The target is a Halobacterial output domain-containing protein from *Natronomonas*, and the binder is a nanobody. The site poses a mixed chemical problem. Greasy side chains (I38, A42, L46, F47, V48, L55 and V57 of the target) lie among acidic ones (E9, D41, D44, E50 and D52), and much of the surface is loop, with polar backbone groups that can be left exposed. A binder must cover the greasy parts without burying charge or polar groups unpaired. Structures and binding effects here are all computed estimates, and only experiment could confirm them.

Target sequence: MFRTEWSSERPPSLAVVEAVATVTDSEPTKLPLLNDAINTDALDTLFVPEADDQLRVSFVYDGLDITVDGEGSVTVSPVE

Starting nanobody: QVQLQESGGGLVQPGGSLRLSCAASGRIPSTNASSWFRQAPGKEREFVAVAVSNSPITFYADSVQGRFTVSRDDAKNTVYLQMNSLKPEDTAVYYCAIYWLDSYYQLRYYWGQGTQVTVSS

Structure prediction before any mutation:
């Protein structure tokens, strides 16, 4: 549905919050805490540029399905 | 510095099980990731599994999903790989690695020396 990117300068936790803010037309400060949906330190530690491209983690945040992959992608889609 | 030592490899028949251990020594931050890789003769090293400290987050290569389980004992800085339903194609040297971003956002990445797993009748 909506796709954006993470990088060494825009870690996954930041990319996710910004993506969801965009999809929901919300200010980031009005969104639920990401750390309540997934351990953000763990997410940002796992996904570094040197990580395996096959890596993929999915979780629900703010009622949306979030997928982060090792190729640098963040995907936001409706929960089925 | 940081040193990793794998253990638990050996010879096993198809369908069997092995449990690999990787003990890390040195100064390791509480937040880190540990991964397993393997390399068969004449092939490229391939990813097997990864776990992150203090988190249930894990990920597995498709070829081992459902057969292998990665786990951690964070108090001991030790990561394990439980390998069930082993197949001849699982034969390889298995390496563990540990990595984290330091306070300057620089990647620290360390490899073990490897342990041989041989699956043969």
């Amino acid at each position: 549905m909506f796709r954006t990117e993470w990088s060494s300068e825009r870690p996954p936790s930041l990319a996710v919050v910004e993506a969801v803010a965009t999809v929901t037309d919300s200010e980031p400060t009005k969104l639920p805490l990401l750390n309540d949906a997934i351990n953000t330190d763990a997410l940002d530690t796992l996904f570094v540029p040197e990580a395996d491209d096959q890596l993929r983690v999915s979780f629900v945040y703010d009622g949306l399905d979030i997928t982060v992959d090792g190729e640098g992608s963040v995907t936001v889609s409706p929960v089925e | 510095q940081v040193q990793l030592q794998e253990s638990g490899g050996g010879l096993v028949q198809p369908g069997g099980s092995l449990r690999l251990s990787c003990a890390a020594s040195g100064r390791i931050p509480s937040t880190n990731a540990s991964s397993w890789f393997r390399q068969a003769p004449g092939k490229e090293r391939e990813f097997v599994a990864v776990a992150v400290s203090n988190s249930p987050i894990t990920f597995y290569a498709d070829s081992v999903q459902g057969r292998f389980t990665v786990s951690r004992d964070d108090a001991k800085n030790t990561v394990y790989l439980q390998m069930n339903s082993l197949k001849p194609e699982d034969t390889a040297v298995y390496y563990c690695a540990i990595y984290w971003l330091d306070s300057y956002y620089q990647l620290r990445y360390y490899w073990g020396q490897g342990t041989q797993v041989t699956v043969s009748s």

Numbering runs sequentially along each chain, not by an antibody scheme. Each design is compared with the baseline, the best design so far, which at first is the starting nanobody.

### N54D with Y99G

This design swaps N54 in CDR2 to aspartate and Y99 in CDR3 to glycine. It is predicted to bind worse, and the baseline stays. In the baseline, the backbone of N54 hydrogen-bonds to the target's N39, while the Y99 side chain hydrogen-bonds to the backbone of the target's L46 and lies against V48. Neither new residue is placed reliably by the model. Glycine has no side chain to replace the tyrosine's contacts, which probably contributes, though the two swaps are not separated.

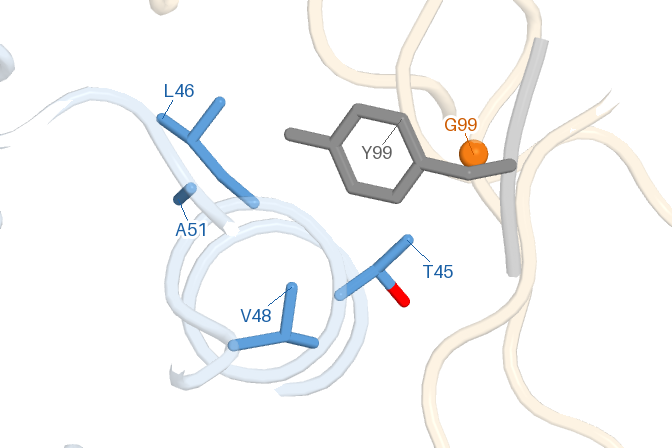
Y99G laid onto the baseline's pose, near T45, L46, V48 and A51 of the target, with the old side chain gray, the new one orange and the target's residues blue. Each close-up shows one of several predicted models, with close polar atoms joined by dashes; a bond that most other predictions lack is treated as absent in the text.

### F59I with L101R

Here F59 in CDR2 becomes isoleucine and L101 in CDR3 becomes arginine. Predicted affinity increases by a large margin, and both swaps enter the baseline. F59 covers the target's Q54, L55 and R56; I59 rests on L55 and V57, a wholly greasy pair. L101 sits against V48, whereas R101 makes only light contact with S8, V48 and P49. A positive charge may suit this acidic neighborhood, but the gain belongs to the pair.

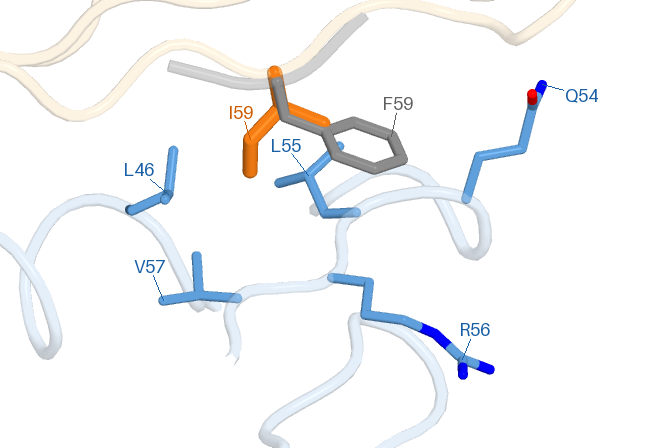
F59I beside L46, Q54, L55, R56 and V57 of the target.

### A33R with L107M

A33 in CDR1 changes to arginine and L107 in CDR3 to methionine. The design is predicted to bind far worse, so neither swap is kept. A33 only grazes the target's T45, and L107 packs against V48 and E50; the model settles on no dependable position for either replacement. Arginine is much larger than alanine and may not fit at position 33, although this design alone cannot separate it from the methionine.

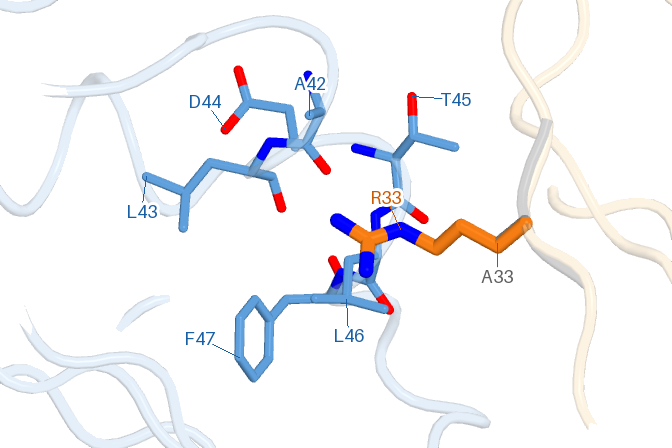
A33R laid onto the baseline's pose, near A42, L43, D44, T45, L46 and F47 of the target.

### N32Y

The single swap replaces N32 in CDR1 with tyrosine. It is expected to enhance affinity, and Y32 joins the baseline. The direct contacts hardly account for this: asparagine and tyrosine alike touch the target's T45 only lightly. Elsewhere, R101 now packs against V48, while V52 loses its contact with T45. The cause of the gain stays open.

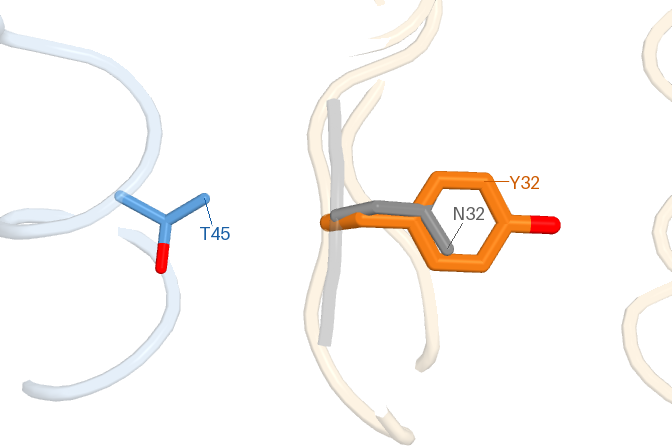
N32Y beside T45 of the target.

### N54G, S55G and R101Y

Two neighbors in CDR2, N54 and S55, become glycine, and R101 in CDR3 becomes tyrosine. Predicted affinity decreases sharply, and the baseline is unchanged. It has the N54 backbone bonded to the target's N39, S55 lightly touching N39 and A42, and R101 against V48. None of the three new residues has a trustworthy placement. Paired glycines probably make the CDR2 loop more flexible, but the loss of arginine's charge is an equally open explanation.

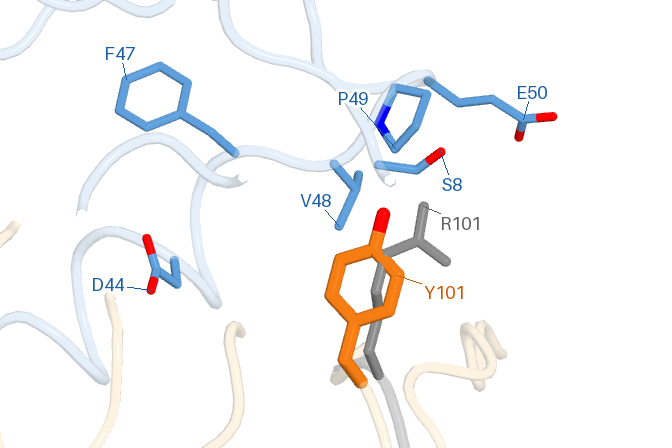
R101Y near S8, D44, F47, V48, P49 and E50 of the target.

### T31Y

T31 in CDR1 is swapped for tyrosine. The design ranks level with the baseline in the predictions, and T31 is retained. Threonine packs on the target's D41 and T45. Tyrosine reaches a different set, with a side-chain hydrogen bond to N39 and packing on N39, D41 and A42. The new contacts seem to offset the lost one with T45, without a net predicted benefit.

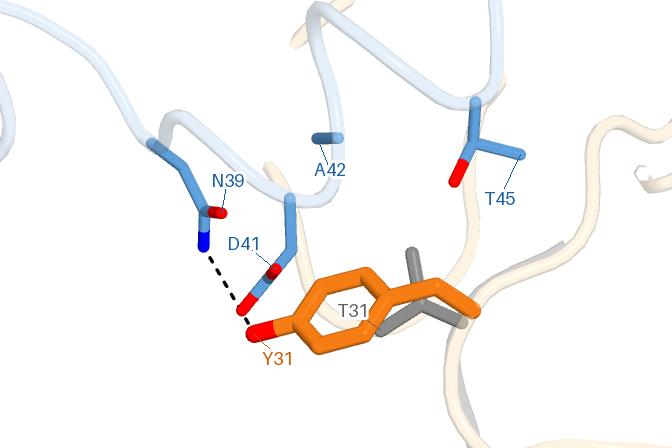
T31Y among N39, D41, A42 and T45 of the target.

### A33I

This design changes only A33, to isoleucine. It is predicted to bind far worse, and alanine stays. A33 has just a slight contact with the target's T45, and the model finds no reliable pose for I33. Isoleucine is uncharged, so charge cannot be the whole problem at this position. Bulk is the likelier one, since arginine and isoleucine are both much larger than alanine.

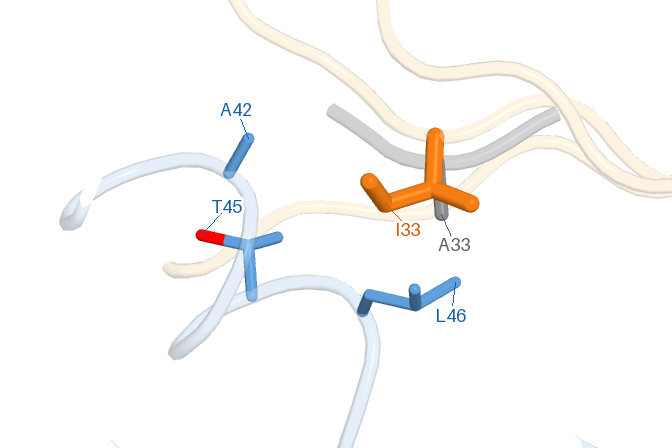
A33I near A42, T45 and L46 of the target.

### N54H with R101G

N54 changes to histidine and R101 to glycine. The design ranks far lower in predicted binding, and both original residues remain. H54 only brushes the target's N39, where the N54 backbone had a hydrogen bond, and G101 has no lasting contact in place of arginine's packing on V48. Glycine removes both the length and the charge of arginine, a plausible part of the loss, but the histidine may matter as much.

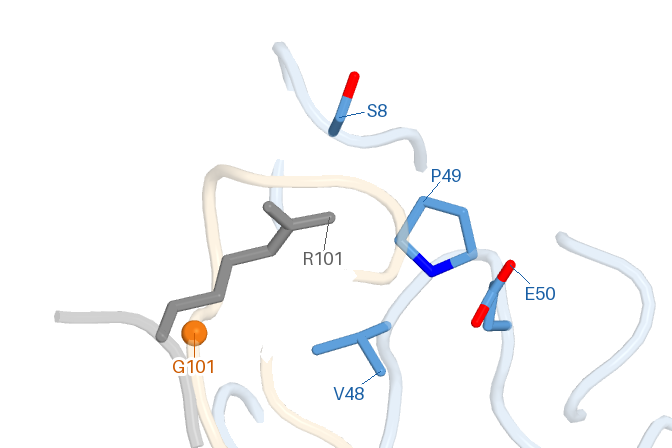
R101G near S8, V48, P49 and E50 of the target.

### I59W with Y99L

I59 becomes tryptophan and Y99 becomes leucine. Affinity is expected to be greatly reduced, so the baseline holds. There, I59 packs on the target's L46, L55 and V57, while Y99 packs on L46 and V48 and bonds to the L46 backbone. Neither replacement is confidently positioned. Leucine is greasy but cannot form a side-chain hydrogen bond, so grease alone may not suffice at 99; tryptophan's bulk at 59 could also be at fault.

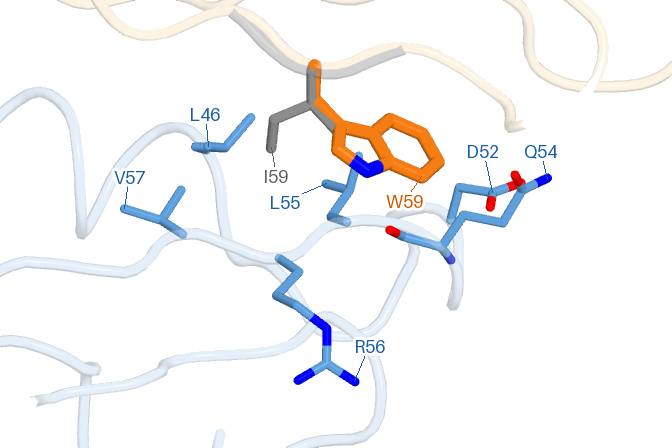
I59W laid onto the baseline's pose, near L46, D52, Q54, L55, R56 and V57 of the target.

### V52L with Y99D

V52 in CDR2 is swapped for leucine and Y99 for aspartate. This design, too, is predicted to bind far worse, and it is set aside. V52 packs on the target's A42 and L46, and Y99 keeps its bond to the L46 backbone and its packing on L46 and V48. Both new residues lack a credible pose. Aspartate brings a negative charge to a greasy, partly acidic surface, which probably hurts; the leucine's share is unknown.

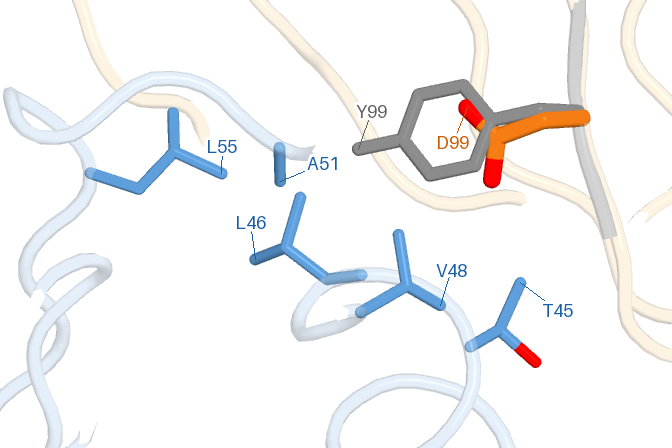
Y99D laid onto the baseline's pose, near T45, L46, V48, A51 and L55 of the target.

### Y104L

Y104 in CDR3 becomes leucine. Predicted affinity is essentially unchanged, and the tyrosine is kept. Neither residue has a steady contact with the target, which fits the flat result: losing the ring and hydroxyl costs little where nothing depends on them.

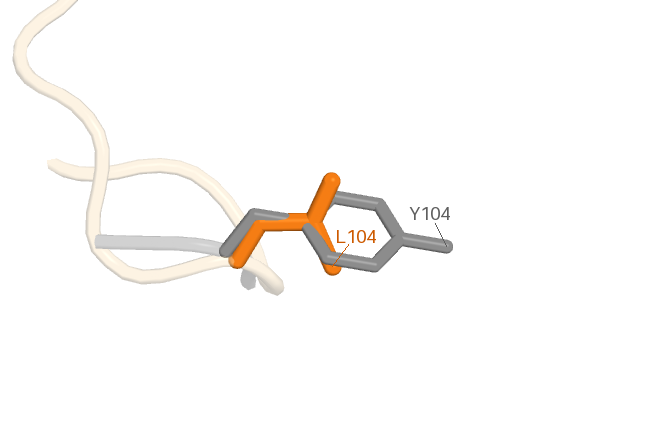
Y104L, with no target residue close enough to be drawn.

### T31N, V52L and I57D

Three swaps come together: T31 to asparagine, V52 to leucine and I57 in CDR2 to aspartate. The combination is predicted to bind far worse, and none is adopted. In the baseline, T31 packs on the target's D41 and T45, V52 on A42 and L46, and I57 on I38. No replacement is placed with any certainty. Setting a charged aspartate against greasy I38 is a likely contributor, though not an isolated one.

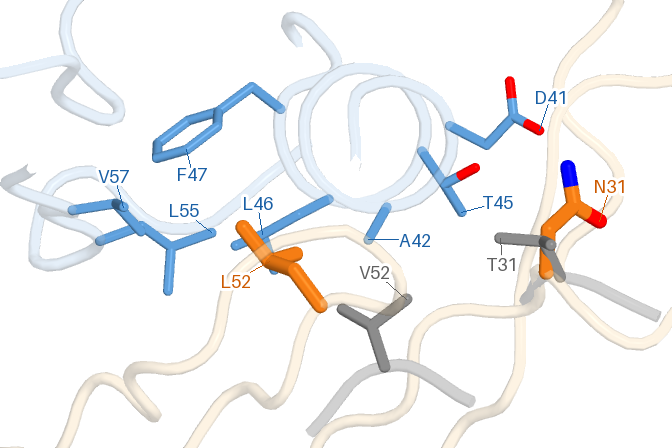
V52L and T31N laid onto the baseline's pose, near D41, A42, T45, L46, F47, L55 and V57 of the target.

### Y32K

Y32, carried in the baseline, is swapped for lysine. Predicted affinity falls steeply, and tyrosine remains. Y32 makes only slight contact with the target's T45, and K32 has no well-defined pose. Neutral asparagine was tolerated here earlier, so lysine's charge may be the difficulty, but so light a contact does not explain so large a loss.

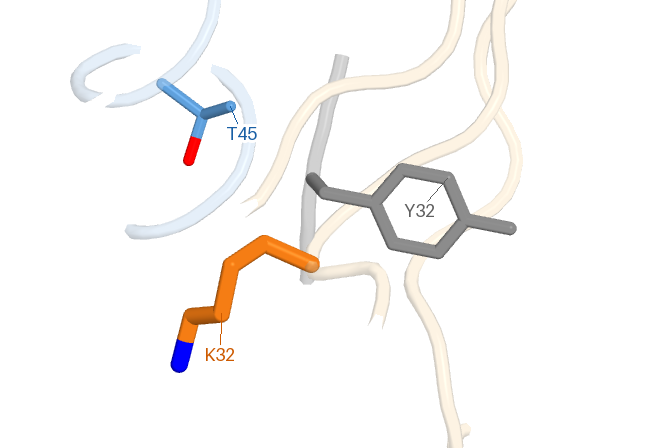
Y32K near T45 of the target.

### Y105F

Y105 in CDR3 loses its hydroxyl on becoming phenylalanine. The design is predicted to bind about as well as the baseline, which is left as it is. Neither side chain holds a steady contact with the target in this comparison, so the hydroxyl appears to have no partner to lose.

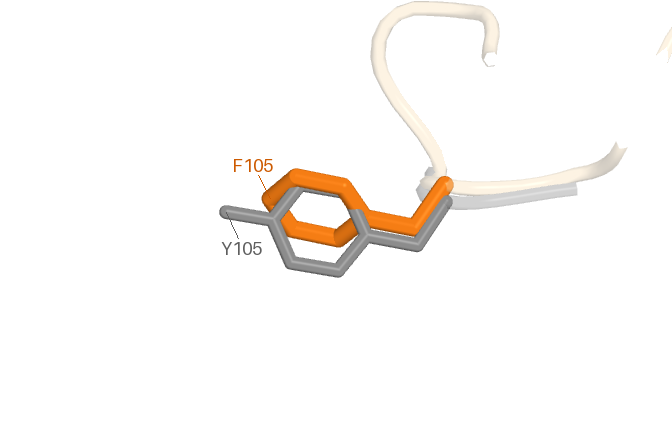
Y105F, with no target residue close enough to be drawn.

### S103P, L107I and R108H

Three CDR3 residues change: S103 to proline, L107 to isoleucine and R108 to histidine. The design ranks higher in predicted binding, and all three swaps join the baseline. I107 keeps leucine's packing on the target's V48 and E50, while positions 103 and 108 have no steady contact before or after. The gains lie elsewhere: V52 reaches T45, Y99 reaches A51, and the R101 side chain hydrogen-bonds to the S7 backbone. Proline may stiffen the loop, but no single swap can be credited.

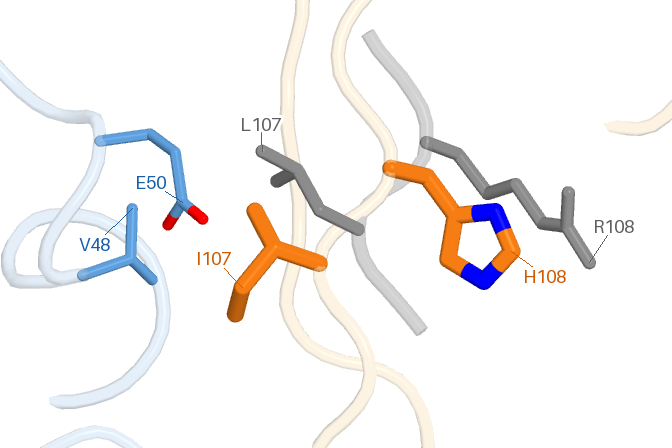
L107I and R108H near V48 and E50 of the target.

### T31L, Y105K and Y109E

T31 becomes leucine, Y105 lysine and Y109, also in CDR3, glutamate. The design is predicted to bind far worse, and the baseline stands. L31 keeps threonine's contacts with the target's D41 and T45. Y105 now packs on E9 in the baseline, but K105 only skims S8; Y109 packs on E50, and E109 has no stable contact. R101 also loses its bonds to the S7 and S8 backbones. Repulsion between E109 and E50 is a reasonable suspect.

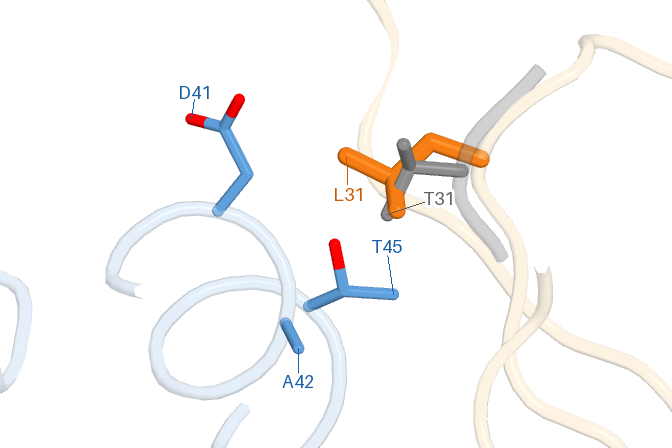
T31L beside D41, A42 and T45 of the target.

### N54Q with Y99M

N54 is swapped for glutamine and Y99 for methionine. Predicted affinity drops heavily, and neither is taken up. Q54 barely meets the target's N39, without the backbone hydrogen bond. M99 keeps V48 but loses L46, its backbone bond and A51. Methionine is greasy yet cannot replace tyrosine's hydrogen bond, a probable part of the loss. Contacts from T31 to T45, F47 to Q54 and R101 to the S7 backbone vanish as well.

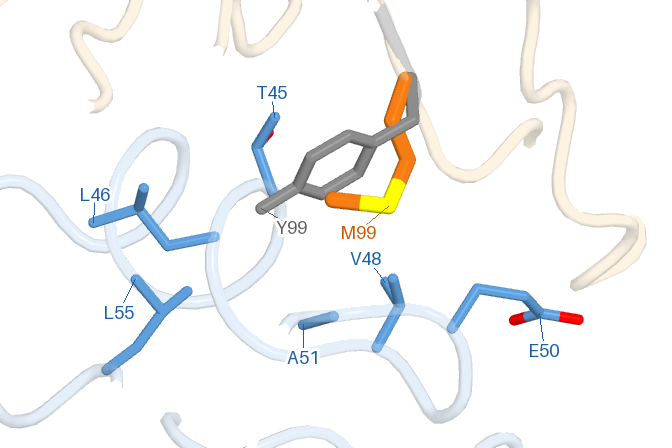
Y99M near T45, L46, V48, E50, A51 and L55 of the target.

### The final design and what the site wants

The best design is the one that added S103P, L107I and R108H to F59I, L101R and N32Y. It is predicted to bind far better than the starting nanobody.

Final sequence: QVQLQESGGGLVQPGGSLRLSCAASGRIPSTYASSWFRQAPGKEREFVAVAVSNSPITIYADSVQGRFTVSRDDAKNTVYLQMNSLKPEDTAVYYCAIYWRDPYYQIHYYWGQGTQVTVSS

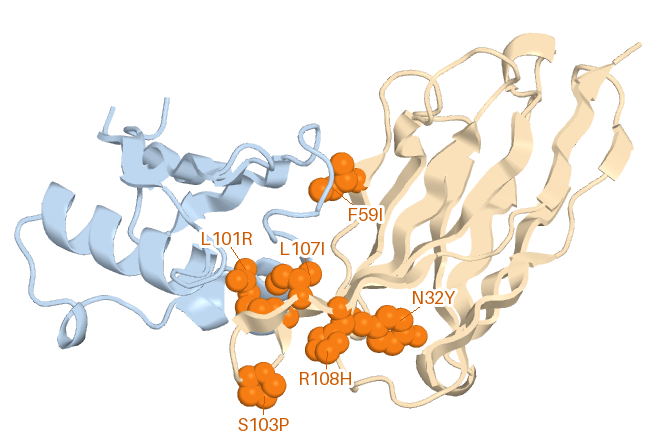
The whole predicted complex, with the target pale blue, the binder pale orange and the side chains that differ from the start as orange spheres.

The predictions favor a greasy CDR2 face: V50, V52, I57 and I59 cover the target's I38, A42, L46, L55 and V57. Medium-sized, uncharged side chains suit it, while V52L, I57D and I59W appear only in losing combinations. N54 is best left alone, since its backbone bonds to the target's N39 and every design that changes it does worse, always alongside other swaps.

In CDR3, Y99 seems to need both its packing and its hydrogen bond to the L46 backbone; glycine, leucine, aspartate and methionine all accompany losses, though never alone. At 101, a long, positive arginine is favored: its side chain finally bonds to the backbones of the target's S7, S8, D44 and F47. Position 107 wants a greasy residue against V48 and E50, and Y105 and Y109, near E9 and E50, are safer not made charged, on the evidence of one combined design.

In CDR1, the clearest lessons come from single swaps: keep A33 small, and prefer tyrosine to lysine at 32. T31 tolerates tyrosine without gain. Above all, the predictions warn against bulk at 33 and acidic side chains facing the target's greasy or acidic residues.